# Fitting a minibinder to the strands of a Rheinheimera DUF3019 protein

Exposed strands pose a particular chemical problem. Their backbone groups need hydrogen-bond partners once water is displaced, while the aromatic, polar and charged side chains around them each need a suitable neighbor. This site on a DUF3019 domain-containing protein from Rheinheimera presents that mixture to an 87-residue minibinder.

Target sequence, possibly one domain of the protein: MKISILSGLVIALALMNHSGVAAEQSPVAGFTVTPKQCTTLKQGDICYLNLQLSWQQATLQNYCLFANAQKLHCWHSVQQGQWQQDFAMQQDLVITLQTSERQVLHSQTIRYAWMYKKNNSKAMRWRMF

Starting binder: SEVKELAKKIFKIVKKIMDELEKELKKEGFEVEILMELNDDGDESSTIQVAMEATKDNKEYSIQLQITVTKDYISINLWIRIKEIDN

Co-folded model of the target and the binder:
């Protein structure tokens, strides 16, 4: 097996070797969660993802990030934050940003999806949404 | 958007790479299944996800690839599992 395939992938990604920063410095509330879906070949397979998240809020206070009921991280006296974490999921994952009083400010479900049911298989090579 | 167009270009390149990898693995005697998906994650990001399973000699190699494309960065994450098939 030849290694040239990996070289092609690296070259393609190097074409996006810059960030044109159009700084939108606005204190607008925001909550961005990526990806919003994780898809496996077979139902029940573990779907690995790297969660990438950012948020902005107008109020200076403490905030905590949750995956379902599990506390992931808390920020003290801030108005924005960023978080990155690997997950291994086999069902939907609900990401929330909450205050210290447990008020949910934002919620995003990351959907767990699959191509085949556990006992049925048909190949699907690719799709675009 | 520029992010979405870039992600489509990357997706096409990844598809070509994965098609060639599948061909080479099948030449080596593997049974191969591949899923590729391009998702619009809303606002300013897109995600490419690849799931591949290659099986030979009672071993299963599972590969998952995530490429996240934003206007500020591209991230790449790769997970590989090797599993012995007993039955």
């Amino acid at each position: 097996m030849k290694i040239s395939i990996l070289s092609g992938l690296v070259i393609a990604l190097a074409l996006m070797n810059h960030s044109g920063v159009a700084a939108e410095q606005s204190p607008v509330a925001g909550f961005t969660v990526t990806p919003k879906q994780c898809t496996t070949l077979k139902q029940g397979d573990i779907c690995y993802l790297n969660l990438q998240l950012s948020w902005q809020q107008a109020t200076l206070q403490n905030y905590c990030l949750f995956a379902n009921a599990q506390k992931l991280h808390c920020w003290h006296s801030v108005q924005q934050g960023q978080w990155q974490q690997d997950f291994a999921m086999q069902q939907d994952l609900v990401i929330t940003l909450q205050t210290s009083e447990r008020q949910v400010l934002h919620s995003q479900t990351i959907r767990y999806a699959w191509m085949y049911k556990k006992n049925n298989s048909k190949a699907m090579r690719w799709r675009m949404f | 958007s520029e992010v979405k167009e870039l992600a489509k270009k990357i997706f096409k390149i990844v598809k070509k790479i994965m098609d060639e990898l599948e061909k080479e693995l099948k030449k080596e005697g593997f049974e191969v299944e591949i899923l590729m998906e391009l998702n619009d994650d809303g606002d300013e990001s897109s995600t490419i996800q690849v799931a591949m399973e290659a099986t030979k000699d009672n071993k299963e190699y599972s590969i998952q690839l995530q490429i996240t494309v934003t206007k500020d960065y591209i991230s790449i994450n790769l997970w590989i599992r090797i599993k012995e098939i007993d039955n």

All structures here are predicted, and every effect on binding is computed from them rather than measured. Each mutant is made from, and compared with, the best design so far, called the parent.

1. W79F lowers predicted affinity. On the binder's fourth strand, W79 lies against target Y48, L49 and N50. Phenylalanine keeps these neighbors and adds target D86, so no lost partner explains the drop. The larger indole may simply cover this patch better. The parent keeps W79.

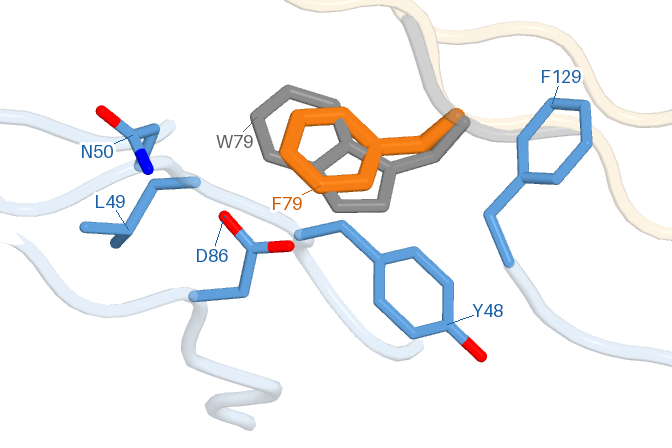
W79F beside target Y48, L49, N50 and D86, with the old side chain gray, the new one orange and target residues blue. In every panel, a dashed line is a polar contact in that particular model; the text follows the consensus of the predictions, so the two can differ.

2. I10M + M36W + D72T is computed to be unfavorable. In the binder's first strand, M36 forms backbone hydrogen bonds with target R125 and R127. Tryptophan still touches target W126 but loses that pairing, and binder E22 loses its salt bridge to target R125. The helix mutation I10M gives up target L13, and the loop mutation D72T sheds only faint contacts. Disturbed strand pairing is a plausible cause, though no mutation is isolated.

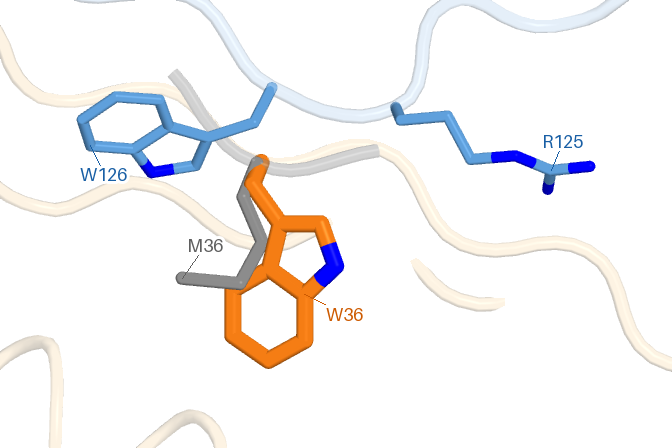
M36W with target R125 and W126.

3. I34L is predicted to be neutral. Either isomer on the binder's first strand only grazes target L41 and R125, so moving the branch probably changes little. The parent stays.

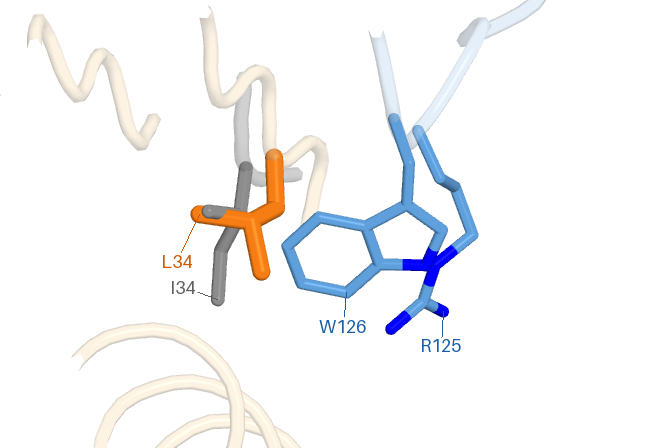
I34L near target R125 and W126.

4. With K71N + Y73Q + I74K, predicted affinity falls sharply. Binder loop residue Y73 hydrogen-bonds to target Q52, whereas glutamine merely brushes target S54 and Q82. The other mutations remove faint contacts. The binder shifts, gaining hydrogen bonds from its fourth strand while its D41 lets go of target P35 and K36. The blame cannot be assigned to one mutation.

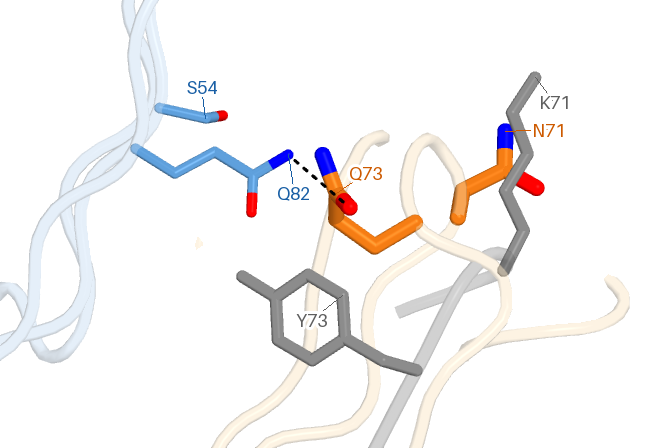
Y73Q and K71N with target S54 and Q82.

5. D19E leaves predicted affinity about the same. On the binder's helix, aspartate hardly reaches target R125, while the longer glutamate rests against target W126. The new contact brings no clear benefit, and the parent is unchanged.

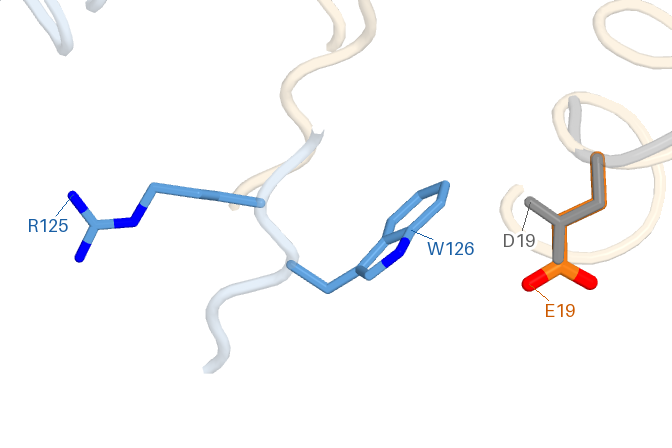
D19E beside target R125 and W126.

6. Q64E + I74E + I76K is predicted to be strongly deleterious. In the parent, third-strand Q64 hydrogen-bonds to the backbone of target I46 and Y48, and fourth-strand I76 touches target L13. The mutant yields no reliable model of the complex, so its contacts cannot be read. Removing an amide donor and putting charges at hydrophobic strand positions could each be costly.

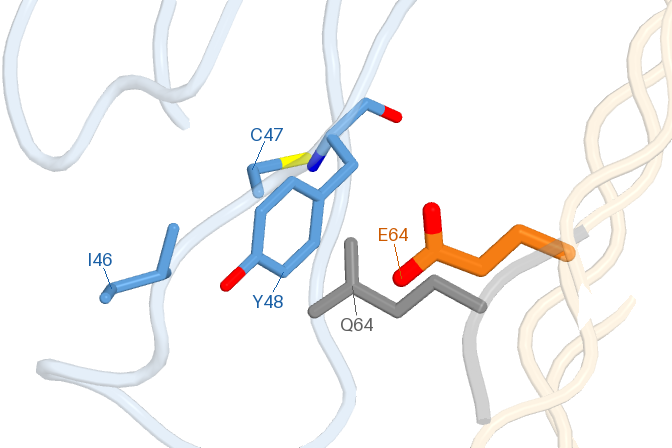
Q64E with target I46, C47 and Y48.

7. Computed binding holds roughly steady with F11Y + T47V + M52L, which is not kept. On the binder's second strand, valine meets target P35 as the similarly shaped threonine does, and M52L loses a marginal touch on target L41. F11Y gives up target M128, and binder M36 and L38 lose their backbone bonds to target R127. The contacts do not explain why these losses are tolerated.

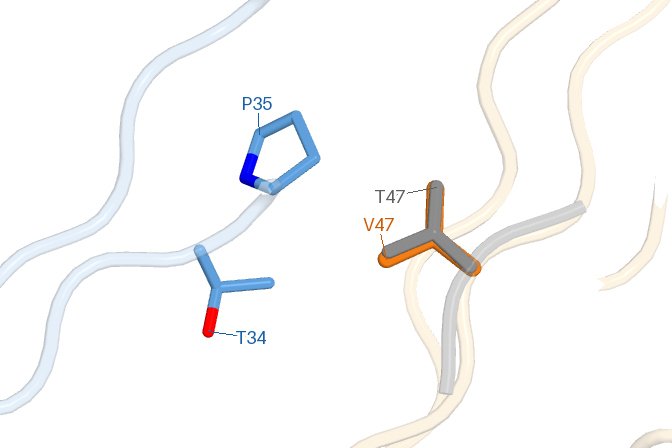
T47V next to target T34 and P35.

8. For A51W + Q66H + D72S, computed binding goes down. The second-strand tryptophan adds target T40 to alanine's contact with target L41. Third-strand Q66, however, touches target P35 and bonds to the backbone of target N50, and histidine trades these for target L49. D72S loses only glancing contacts, while binder D41 and Q64 also lose partners. The rigid imidazole may be a poor stand-in for an amide, or the tryptophan may crowd the interface.

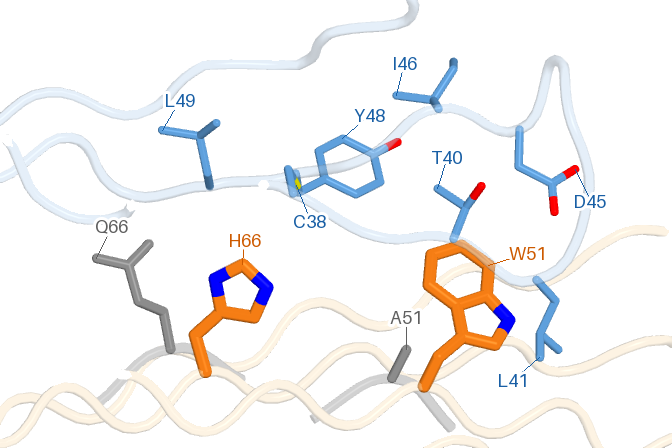
Q66H and A51W among target T40, L41, I46, Y48 and L49.

9. I74T raises predicted affinity, and this mutant becomes the parent. The binder's fourth-strand isoleucine only skims target L13 and M16, and threonine has no lasting target contact. Threonine keeps the beta branch that suits a strand while adding polarity, but the contacts do not account for the gain.

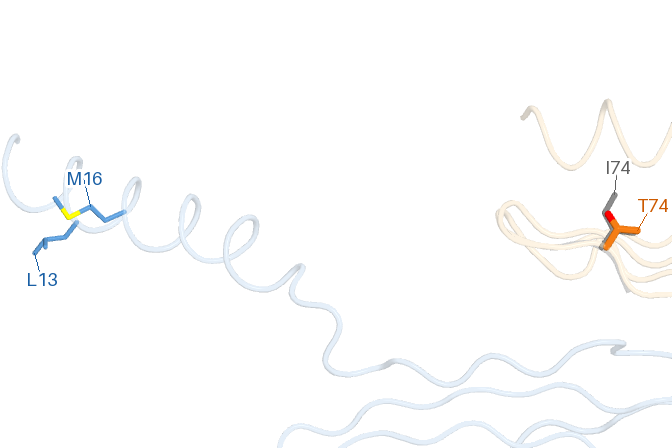
I74T with target L13 and M16.

10. Q64F is predicted to be neutral, so the parent keeps glutamine. Phenylalanine stays against target Y48 but cannot hydrogen-bond to the backbone of target I46 and Y48, and binder R81 loses its contact with that tyrosine. Packing between the aromatic rings may make up the difference.

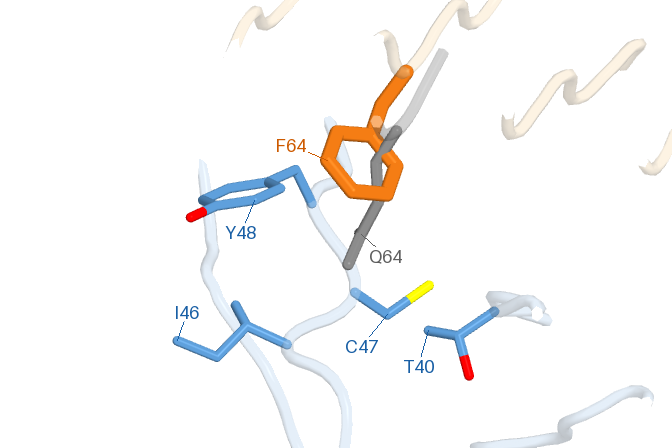
Q64F beside target I46, C47 and Y48.

11. E53D makes little difference to computed binding and is not kept. At this second-strand position, either acid touches target L41, forms a salt bridge with target K42 and sits near the like charge of target D45. Shortening the side chain apparently preserves that balance.

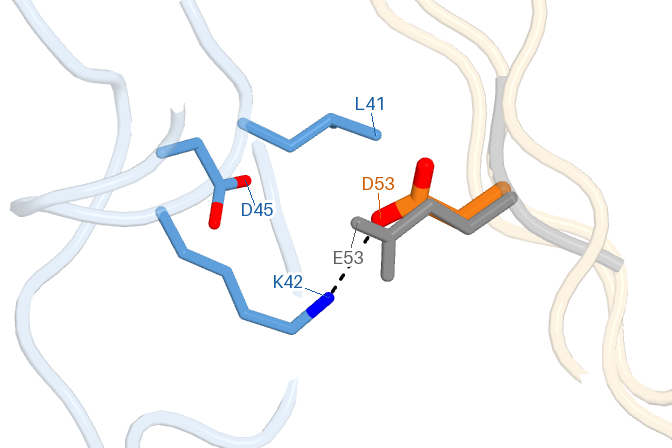
E53D with target L41, K42 and D45.

12. Predicted affinity is much lower for E37Y + Q64Y + W79Q. On the first strand, the new Y37 bonds to the backbone of target T39 and adds packing against target R127 and F129. But Q64Y forfeits its bonds to the target backbone, W79Q leaves only a light touch on target Y48 and L49, and binder Q49 loses its bonds to the backbone of target Q37 and T39. These losses probably outweigh the added packing.

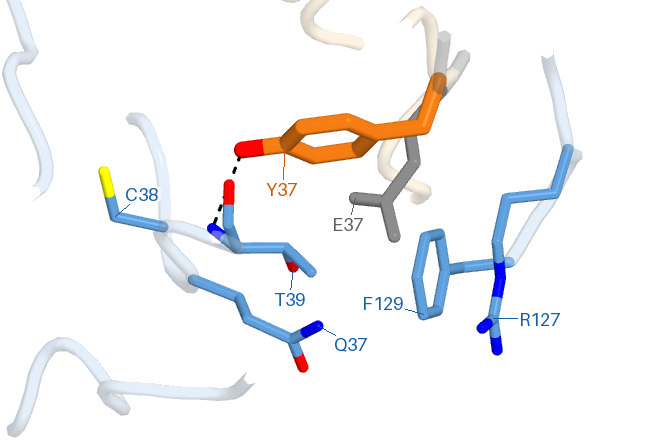
E37Y among target Q37, T39, R127 and F129.

13. K26E + E33A + I34L is computed to be neutral, and the parent stands. Binder helix position 26 has no stable target contact with either charge. On the first strand, alanine retains glutamate's contact with target L41, while I34L exchanges a backbone hydrogen bond to target K117 for packing against target R125. These positions appear permissive.

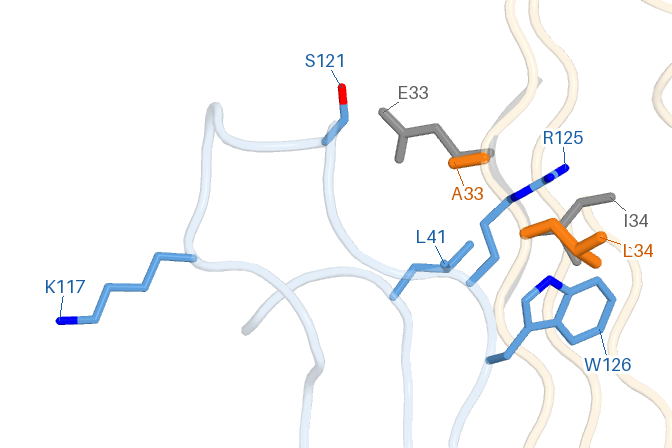
I34L and E33A with target L41, K117 and R125.

14. Q64V sends computed binding steeply down. Valine still touches target Y48, but glutamine's bonds to the target backbone are gone. The binder shifts, its Q49 loses the bond to target T39, and its T68 leaves target Q52. Since phenylalanine is tolerated without glutamine's hydrogen bonds, their loss alone is an insufficient explanation. Short, branched valine probably lacks the reach or surface to compensate.

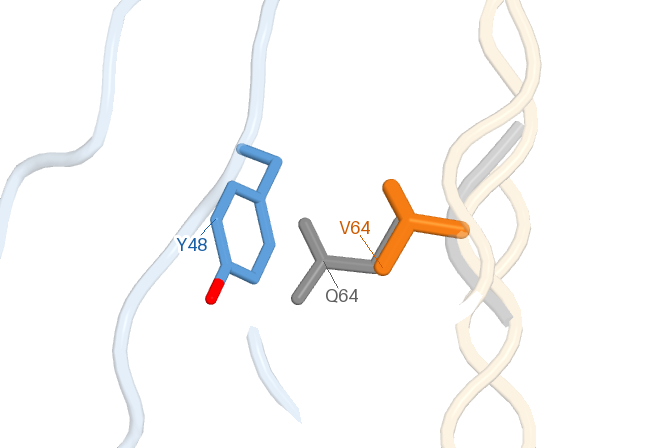
Q64V next to target Y48.

15. With D19E + D41E + E44Y, predicted affinity rises, and all three mutations pass into the parent. Binder E19 reaches target W126. First-strand E41 preserves aspartate's hydrogen bonds to target T34 and the K36 backbone, while its packing moves from target T34 and P35 to P35 and K36. In a binder loop, Y44 lies against target T32, where glutamate has no steady partner. D19E alone is neutral in an earlier parent, which points toward the other mutations or the combination, without separating them.

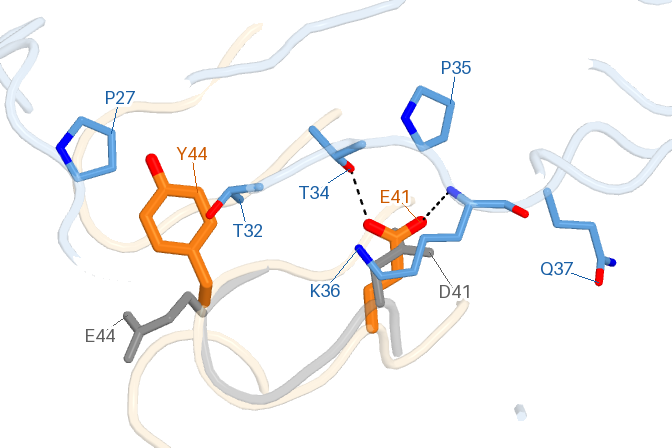
D41E and E44Y along target T32, T34, P35 and K36.

16. K26E + E33A + W79F leaves predicted affinity essentially unchanged and is not adopted. Binder position 26 still lacks a stable contact, and E33A swaps a hydrogen bond to target Y116 for packing against target L41. F79 again meets target Y48, L49, N50 and D86. The contacts do not reveal why W79F is costly alone in the starting design but tolerated here.

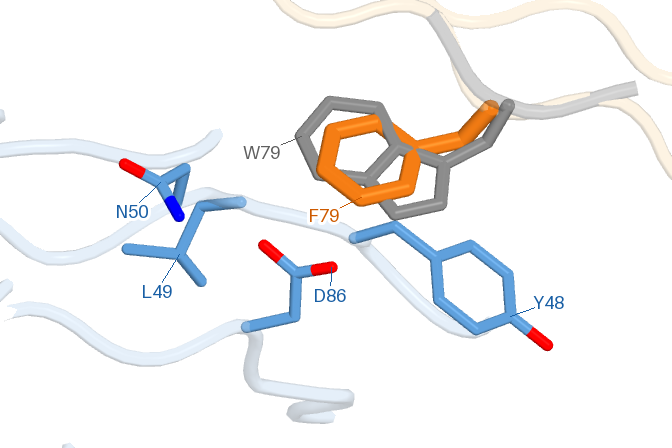
W79F with target Y48, L49, N50 and D86.

The best design overall is mutant 15, which carries D19E + D41E + E44Y + I74T. Its predicted affinity is higher than the starting binder's, and its interface is modelled with confidence.

Final binder: SEVKELAKKIFKIVKKIMEELEKELKKEGFEVEILMELNDEGDYSSTIQVAMEATKDNKEYSIQLQITVTKDYTSINLWIRIKEIDN

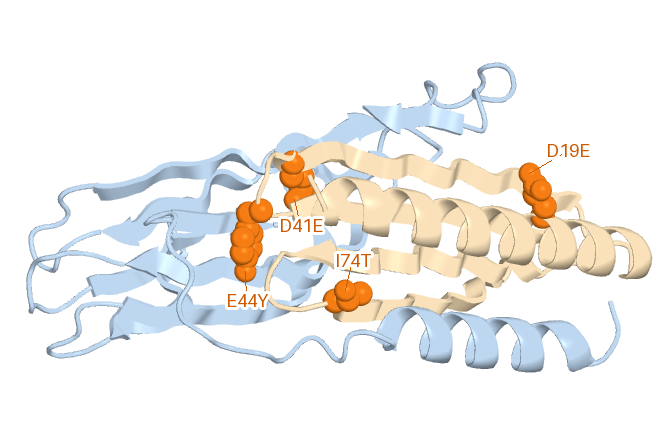
The whole final complex, with the target pale blue, the binder pale orange and the side chains of D19E, D41E, E44Y and I74T as orange spheres.

The predictions favor a binder that satisfies the target's exposed backbone. Binder M36 and L38 pair through their main chain with target R125, R127 and F129, while the amides of binder Q49, Q64 and Q66 reach the backbone of other target strands. Position 64 is the best tested: glutamine or phenylalanine serves, and valine is strongly disfavored.

Around these bonds, the models favor a large aromatic at binder position 79, against target Y48, L49 and N50, and accept either acid at position 53, opposite target K42. They retain hydrophobic L35 against target L41 and M115, acidic E22 and E37 against target R125 and R127, and Y73 at target Q52, though none of these is tested alone. Threonine is preferred at binder position 74, and E19, E41 and Y44 are favored as a set. On the evidence of combined mutations, the changes to avoid are charges at binder positions 74 and 76, a smaller polar residue at 79, and bulky replacements that come with lost hydrogen bonds to the target backbone, as at positions 36 and 66.